# Mutations in a minibinder against a Robinsoniella flavodoxin-like domain

Target, a flavodoxin-like domain-containing protein from Robinsoniella: MKVSILYDSQTGNTKMLADTIYNSVRNLVDVMFCGNAVDAKSDEITDSEIIFLGFWTDKGQCSDKLKGVLPMLGGKKIALFGTAGFEGSEEYFQKILSGVKAALPQDCQVEGNYMCTGQMPVSVRKRYEGMQEKGMPQADALIRNFDQALGHPDEEDLIGVKKFALSMIRS

Starting minibinder, 64 residues: QNLSGLEQILRAISNMSQELFQKFAKKFPMGFASEDEDYDFDEDEEEFEKDLEELQDLLKKYGQ

Here is the predicted structure of the unmutated complex.
Amino acid sequence: MKVSILYDSQTGNTKMLADTIYNSVRNLVDVMFCGNAVDAKSDEITDSEIIFLGFWTDKGQCSDKLKGVLPMLGGKKIALFGTAGFEGSEEYFQKILSGVKAALPQDCQVEGNYMCTGQMPVSVRKRYEGMQEKGMPQADALIRNFDQALGHPDEEDLIGVKKFALSMIRS
Amino acid sequence: QNLSGLEQILRAISNMSQELFQKFAKKFPMGFASEDEDYDFDEDEEEFEKDLEELQDLLKKYGQ
Repeated sequence: MKVSILYDSQTGNTKMLADTIYNSVRNLVDVMFCGNAVDAKSDEITDSEIIFLGFWTDKGQCSDKLKGVLPMLGGKKIALFGTAGFEGSEEYFQKILSGVKAALPQDCQVEGNYMCTGQMPVSVRKRYEGMQEKGMPQADALIRNFDQALGHPDEEDLIGVKKFALSMIRS
Repeated sequence: QNLSGLEQILRAISNMSQELFQKFAKKFPMGFASEDEDYDFDEDEEEFEKDLEELQDLLKKYGQ
């Protein structure tokens, strides 16, 4: 089995998941490429049976950088993984995943997905503090979520993405 | 205890259609940008106050 791992990551959250996938599967499958999606070559994608595609949540979707690569994935089986900044509910993660799936070529087959919390940049906390100063009732809870997300992806998140990766290459 | 503000936001998201959620997330990116280092703090104070009013109206409508 040949696989590739394509991702976009600015602060390292999604890269941590991608590295865990790589380390979990590298002795079980032939990894054609693992890295930033913009660096992947056509033949590495074409030769792969499964593409692990990693995104960070950008305005409820994936980044514009990742969107630019998606047309190259036509007809491929996709194992989708991502990070989000809010403490996860399954409904929230599914809203994000639905948006990302809608940006894929229509003939892609999403074989599975995995989402976990990722810590947000300090600038997001400053924005929440601005909301707090303006009296937004939800601001305290947003600040608490920011603080609770520090250190994510954590050990449990990485165990989860390892299980996801192994399930995707089974059979 | 009271419903957390995050629970209200997540409930609102759950009650939105996919189309409305995508519009909401583009307009209010603060809670949906897990790796966005380019987040700008220097926006117009008046525009920020307007955006907060719109956000609170949406949370009232969809956050139950």

The binder's first two helices lay against target Phe86, Tyr92 and Lys95. Its long loop reached the target's Ser9 to Thr14 segment and Trp56, while its third helix covered target Arg127, Met131 and Lys134. All structures and binding effects described here were computed, not measured in a laboratory. Each candidate was made from and compared with the current lead, initially the starting design.

## Glu35Asp and Gln56Trp

This candidate came out behind in the prediction. The shorter Asp35 kept loop hydrogen bonds to target Ser9, Thr11 and Thr14 but lost those to the backbone of Gln10 and Gly12. Trp56 in the binder's third helix gained packing against target Met136 and Pro137, apparently without compensating.

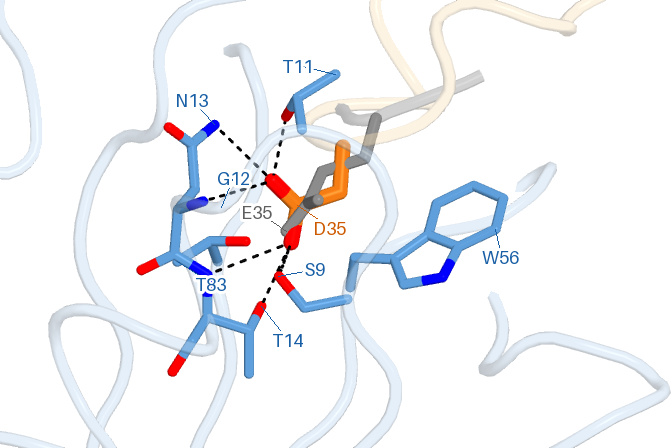
Glu35Asp near target Ser9, Thr11 and Thr14, with the old side chain gray, the new one orange and target residues blue. Throughout, dashed lines are the polar contacts of just the one model drawn; only those that persist from model to model count as bonds in the text.

## Gln8Asn and Ile13Glu

Predicted binding was far weaker, and no reliable pose emerged. In the first helix, Gln8 had hydrogen-bonded to target Gln138, and Ile13 had rested against target Tyr92 and Lys95. Shortening the former or charging the latter could each have been responsible.

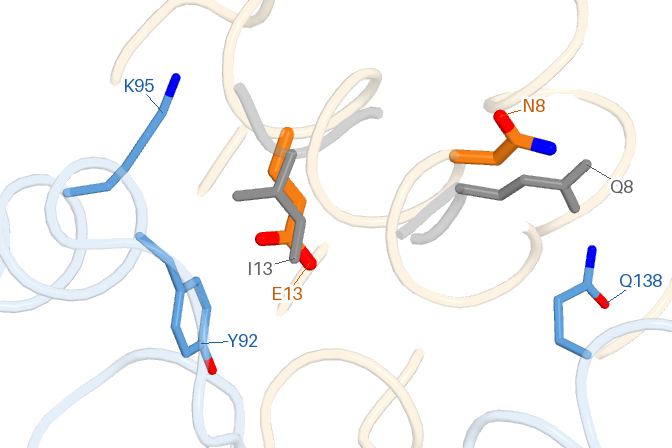
Ile13Glu and Gln8Asn with target Tyr92, Lys95 and Gln138.

## Ala25Trp and Glu45Lys

The pair was predicted to be deleterious. Trp25 in the second helix extended alanine's contact with target Lys59 to Gly60, but charge reversal at position 45 removed the third helix's salt bridge to target Lys134, a plausible cost.

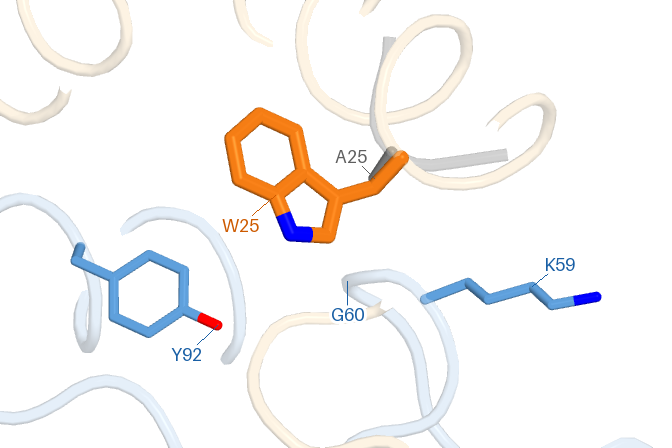
Ala25Trp with target Lys59, Gly60 and Tyr92.

## Gln18Tyr and Glu37Leu

These mutations were predicted to be neutral. Tyr18 in the second helix traded a hydrogen bond to the target's Lys95 backbone for contact with Gly99. Leu37 in the loop stayed beside target Thr11 and exchanged Pro121 for Gln10. Neither original side chain seemed essential.

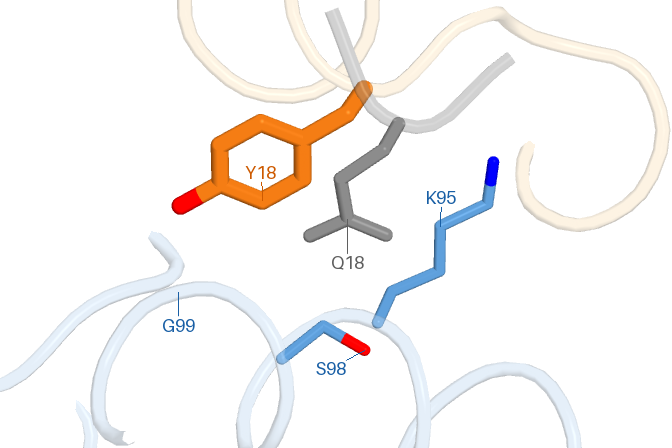
Gln18Tyr with target Lys95, Ser98 and Gly99.

## Gly31Ala and Glu35Phe

Predicted binding was about unchanged. Ala31, like glycine, only grazed target Phe86. Phe35 abandoned the glutamate's hydrogen bonds and lay against target Trp56 and Val124. Aromatic packing may have offset the loss, though the contacts do not readily explain such tolerance.

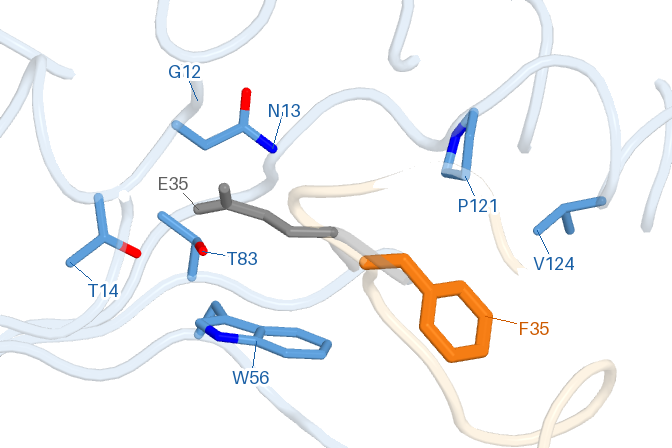
Glu35Phe with target Thr14, Trp56 and Val124.

## Ser14Glu, Gln18Glu and Gly31Leu

This candidate came out ahead in the prediction and became the current lead. Leu31 gave the loop hydrophobic contact with target Phe86 and Leu142, and its backbone hydrogen-bonded to Tyr92. Glu14 in the first helix approached the like-charged target Glu91, while Glu18 lost the hydrogen bond to target Lys95. Leucine was the likeliest contributor, although it was not tested alone.

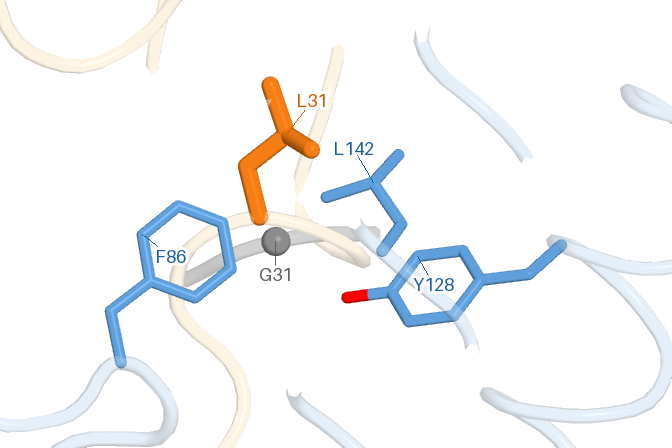
Gly31Leu with target Phe86, Tyr128 and Leu142.

## Glu37Gly and Leu52Ile

By the model, this candidate was more likely to bind, and it took over as the current lead. Gly37 gave up contact with target Thr11, while Ile52 in the third helix retained leucine's partners, target Met131 and Lys134. Binder Met30 gained target Val124 and Met131, so added flexibility may have let the loop settle more closely.

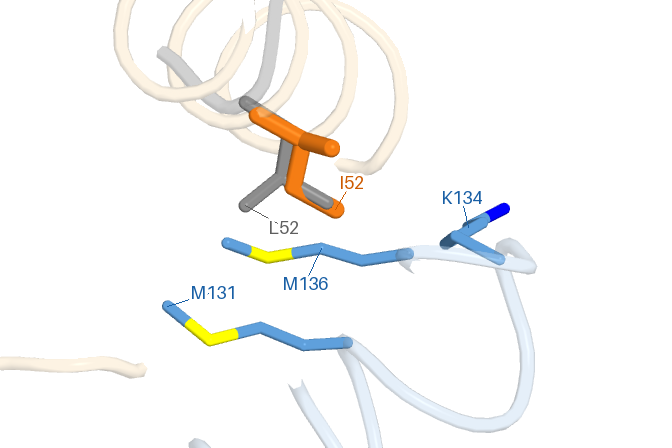
Leu52Ile with target Met131, Lys134 and Met136.

## Ala25Tyr and Ala33Thr

Predicted binding was weaker. Tyr25 reached beyond alanine to hydrogen-bond with target Gln61, and Thr33 in the loop added target Val124 to its Pro121 contact. Binder Met30 lost Val124, however, suggesting that the added bulk displaced existing packing.

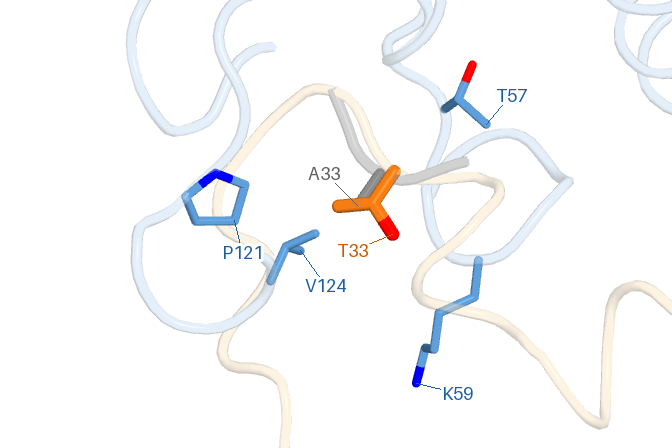
Ala33Thr with target Thr57, Pro121 and Val124.

## Tyr39His and Glu43Lys

These loop mutations were predicted to be strongly deleterious. His39 lost tyrosine's hydrogen bond to target Asp58 and its contact with Lys59. Lys43 replaced a salt bridge to target Arg127 with a probably repulsive pairing of positive charges.

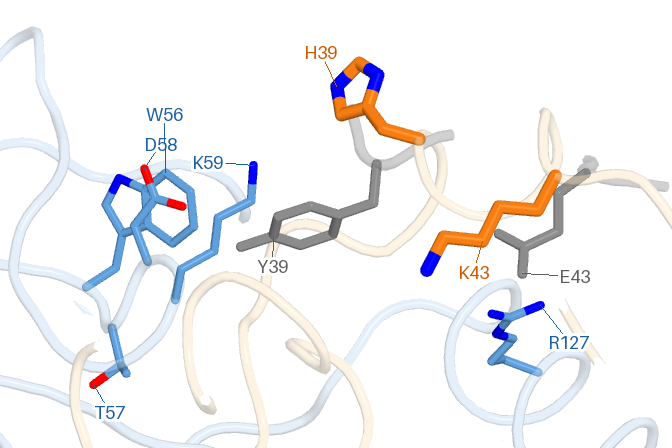
Tyr39His and Glu43Lys with target Asp58, Lys59 and Arg127.

## Glu18Gln and Ile52Leu

These two reversions came out behind in the prediction. Gln18 recovered its hydrogen bond to the target's Lys95 backbone, and Leu52 kept target Met131 and Lys134. Those contacts did not explain the decline, although binder Leu31 lost its hydrogen bond to target Tyr92.

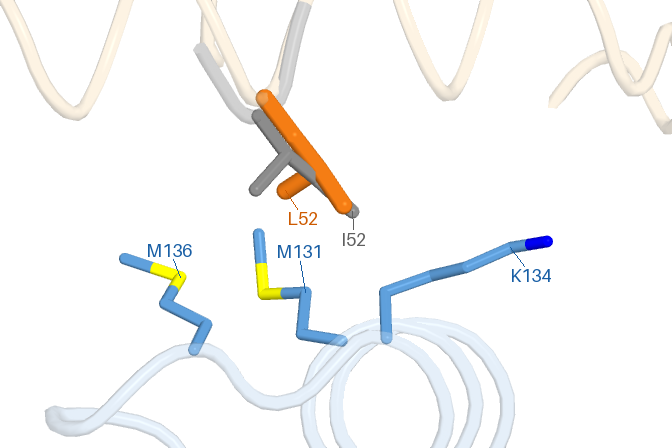
Ile52Leu with target Met131, Lys134 and Met136.

## Ala33Val and Gln56Phe

The model made this candidate less likely to bind. Val33 loosened alanine's contact with target Pro121, while Phe56 gained a firmer one with target Pro137. As with Thr33, binder Met30 lost target Val124, hinting that a branched side chain crowded the loop.

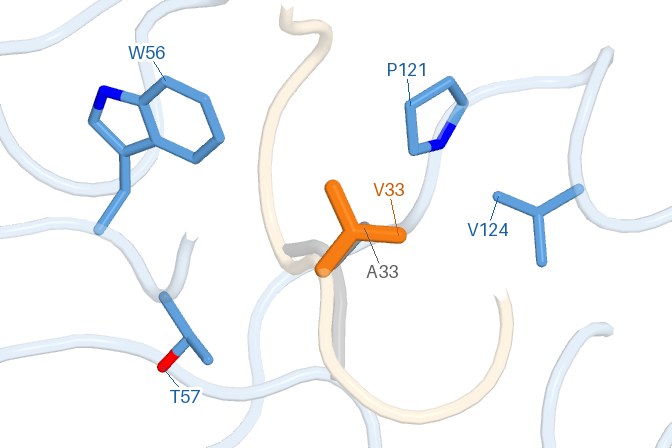
Ala33Val with target Thr57, Pro121 and Val124.

## Glu14Lys and Phe41Trp

Predicted binding was stronger, and this candidate became the current lead. Lys14 stayed against target Glu91 without the former like-charge pairing. Trp41 in the loop lost target Val124 but kept Ser123 and Arg127, adding a hydrogen bond to Ser123 that phenylalanine's ring could not make. Either change could have helped.

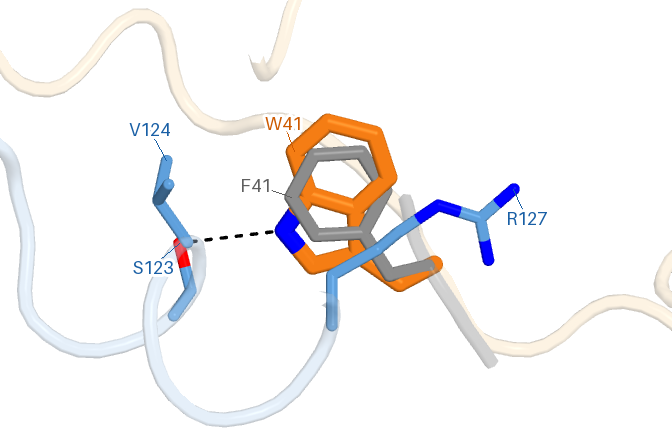
Phe41Trp with target Ser123, Val124 and Arg127.

## Gln8Tyr, Glu18Thr and Gly37Trp

This candidate fell far behind in the prediction, and its pose shifted. Tyr8 lost the hydrogen bond to target Gln138, while Thr18 remained peripheral. Trp37 reached target Val124, Arg127 and Tyr128, and binder Met30 lost the latter two, suggesting competition for one surface.

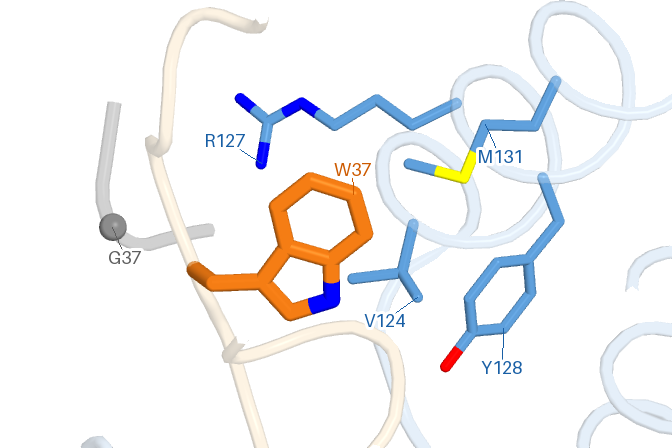
Gly37Trp with target Val124, Arg127 and Tyr128, the old binder laid onto the new pose.

## Ile9Tyr, Glu49Trp and Ile52Met

Predicted binding was much weaker, with a shifted pose. Tyr9 in the first helix added target Phe86 and Gln138 to its Leu142 contact. However, Trp49 forfeited a salt bridge to target Lys134, and Met52 kept target Met136 but lost Met131 and Lys134, probably loosening the third helix.

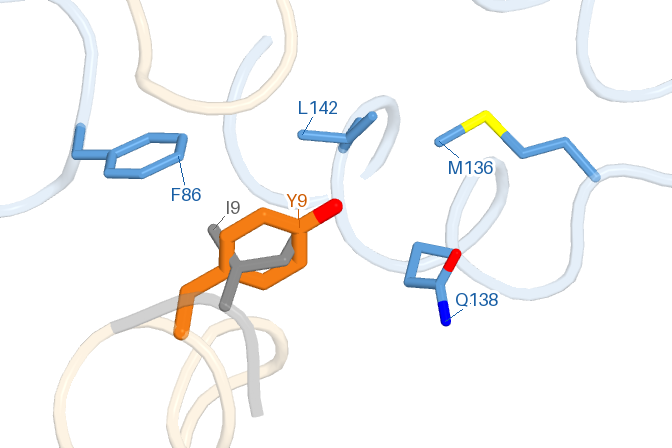
Ile9Tyr with target Phe86, Gln138 and Leu142.

## Lys14Arg and Glu35Ser

The pair was predicted to be strongly deleterious. Arg14 gained a salt bridge with target Glu91, but Ser35 left the glutamate's network around target Ser9 to Thr14 and bonded to Thr57 and Thr83. These had been partners of binder Ser34, so the loop appeared to have slipped.

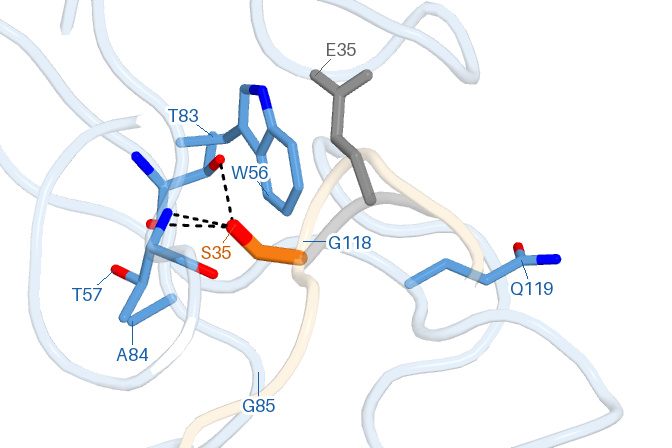
Glu35Ser with target Thr57, Thr83 and Ala84.

## Leu31Phe and Gly37Asp

By the model, this candidate was far less likely to bind. Phe31 kept target Leu142 but exchanged Phe86 and Tyr92 for Met131 and Met136, while Asp37 met target Pro121. Binder Phe32 lost its backbone hydrogen bond with target Gly85, suggesting that the larger ring or the loss of glycine disturbed the loop.

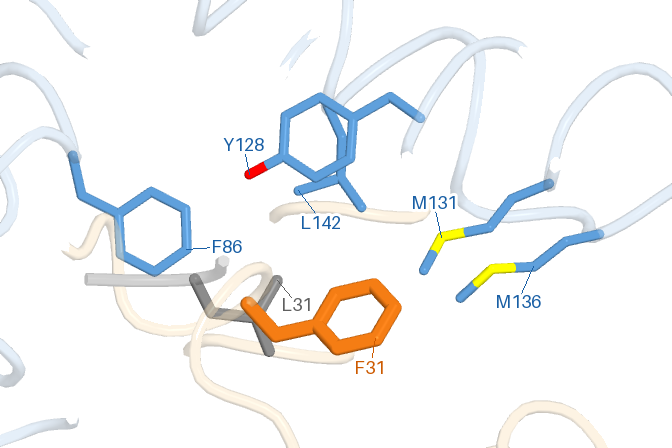
Leu31Phe with target Phe86, Met131, Met136 and Leu142.

## Ile13Gln, Ala33Leu and Glu35Val

The prediction placed this candidate far behind. Gln13 kept target Tyr92 but lost Lys95, and Leu33 pressed against target Val124. Val35, lacking side-chain hydrogen bonds, moved toward target Thr83 and Gly118. Binder Leu31 also left target Phe86, consistent with a rearranged loop.

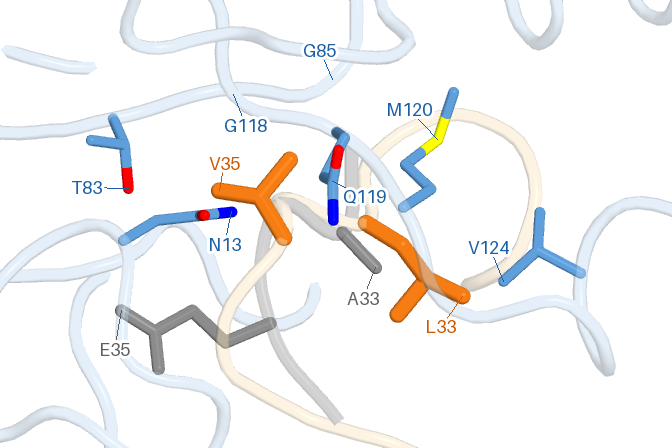
Glu35Val and Ala33Leu with target Asn13, Thr83, Gly118 and Val124.

## Met16Trp, Ala25Trp and Ile52Leu

Predicted binding was far weaker, with no dependable pose to interpret. Met16, between the first two helices, had made a backbone hydrogen bond to target Lys95, Ala25 had skimmed target Lys59, and Ile52 had met target Met131. The tryptophans may have been too bulky to accommodate.

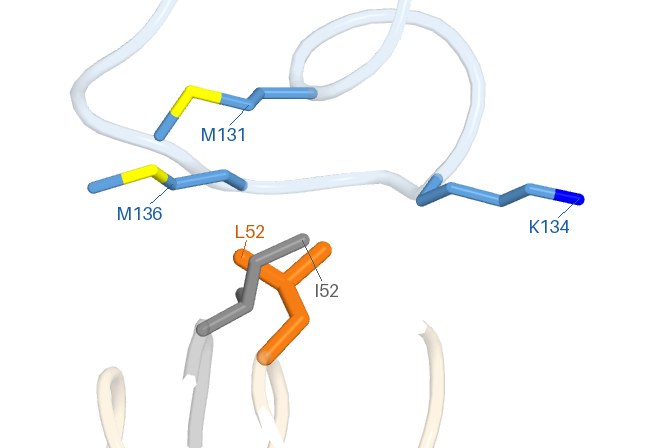
Ile52Leu with target Met131, Lys134 and Met136.

## Glu18Lys and Glu35Leu

These mutations were predicted to be strongly deleterious, and the binder adopted a different pose. The previously peripheral position 18 now met target Gln94, Lys95 and Ser98. Leu35 left the polar site for target Phe86, suggesting that the loop had lost its anchor.

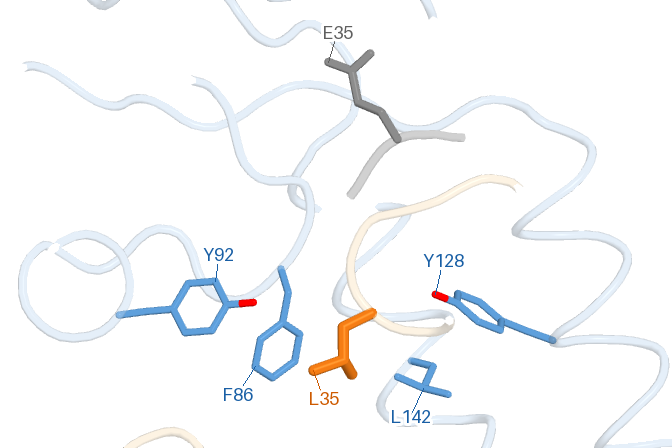
Glu35Leu with target Phe86 and Tyr92, the old binder laid onto the new pose.

## The final design and the target's preferences

The best design overall was the Glu14Lys and Phe41Trp candidate, which also carried Gln18Glu, Gly31Leu, Glu37Gly and Leu52Ile. It came out far ahead of the start in the prediction, with a confidently modelled interface.

Final sequence: QNLSGLEQILRAIKNMSEELFQKFAKKFPMLFASEDGDYDWDEDEEEFEKDIEELQDLLKKYGQ

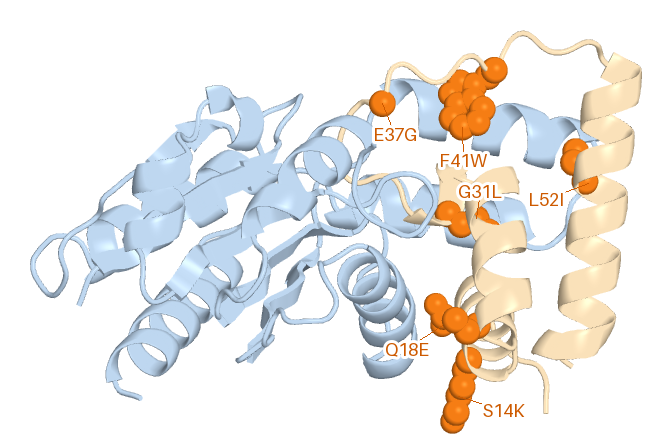
The final complex, with the target pale blue, the binder pale orange and side chains that differ from the start as orange spheres.

Because mutations came in groups, individual preferences remained inferences. The predictions favored a hydrophobic loop centre, with Met30 against target Tyr128 and Met131, Leu31 against Phe86 and Leu142, and Phe32 against Tyr92. Binder Ser34 and Glu35 supplied polar anchors, the glutamate bonding to target Ser9, Thr11 and Thr14. Its only tolerated replacement was phenylalanine, in an earlier background. Aromatic hydrogen-bond donors suited binder positions 39 and 41, facing target Asp58 and Ser123.

In the helices, the predictions favored Gln8 toward target Gln138, hydrophobic Ile13 against target Tyr92, and lysine over glutamate at position 14 beside target Glu91. They also favored Phe48 and Ile52 over target Met131, with acids at binder positions 43, 45 and 49 toward target Arg127 and Lys134. The changes to avoid, by the model, were removing those acids, enlarging Ala25, Ala33 or Gly37, and placing aromatics at position 56, even where these added contacts.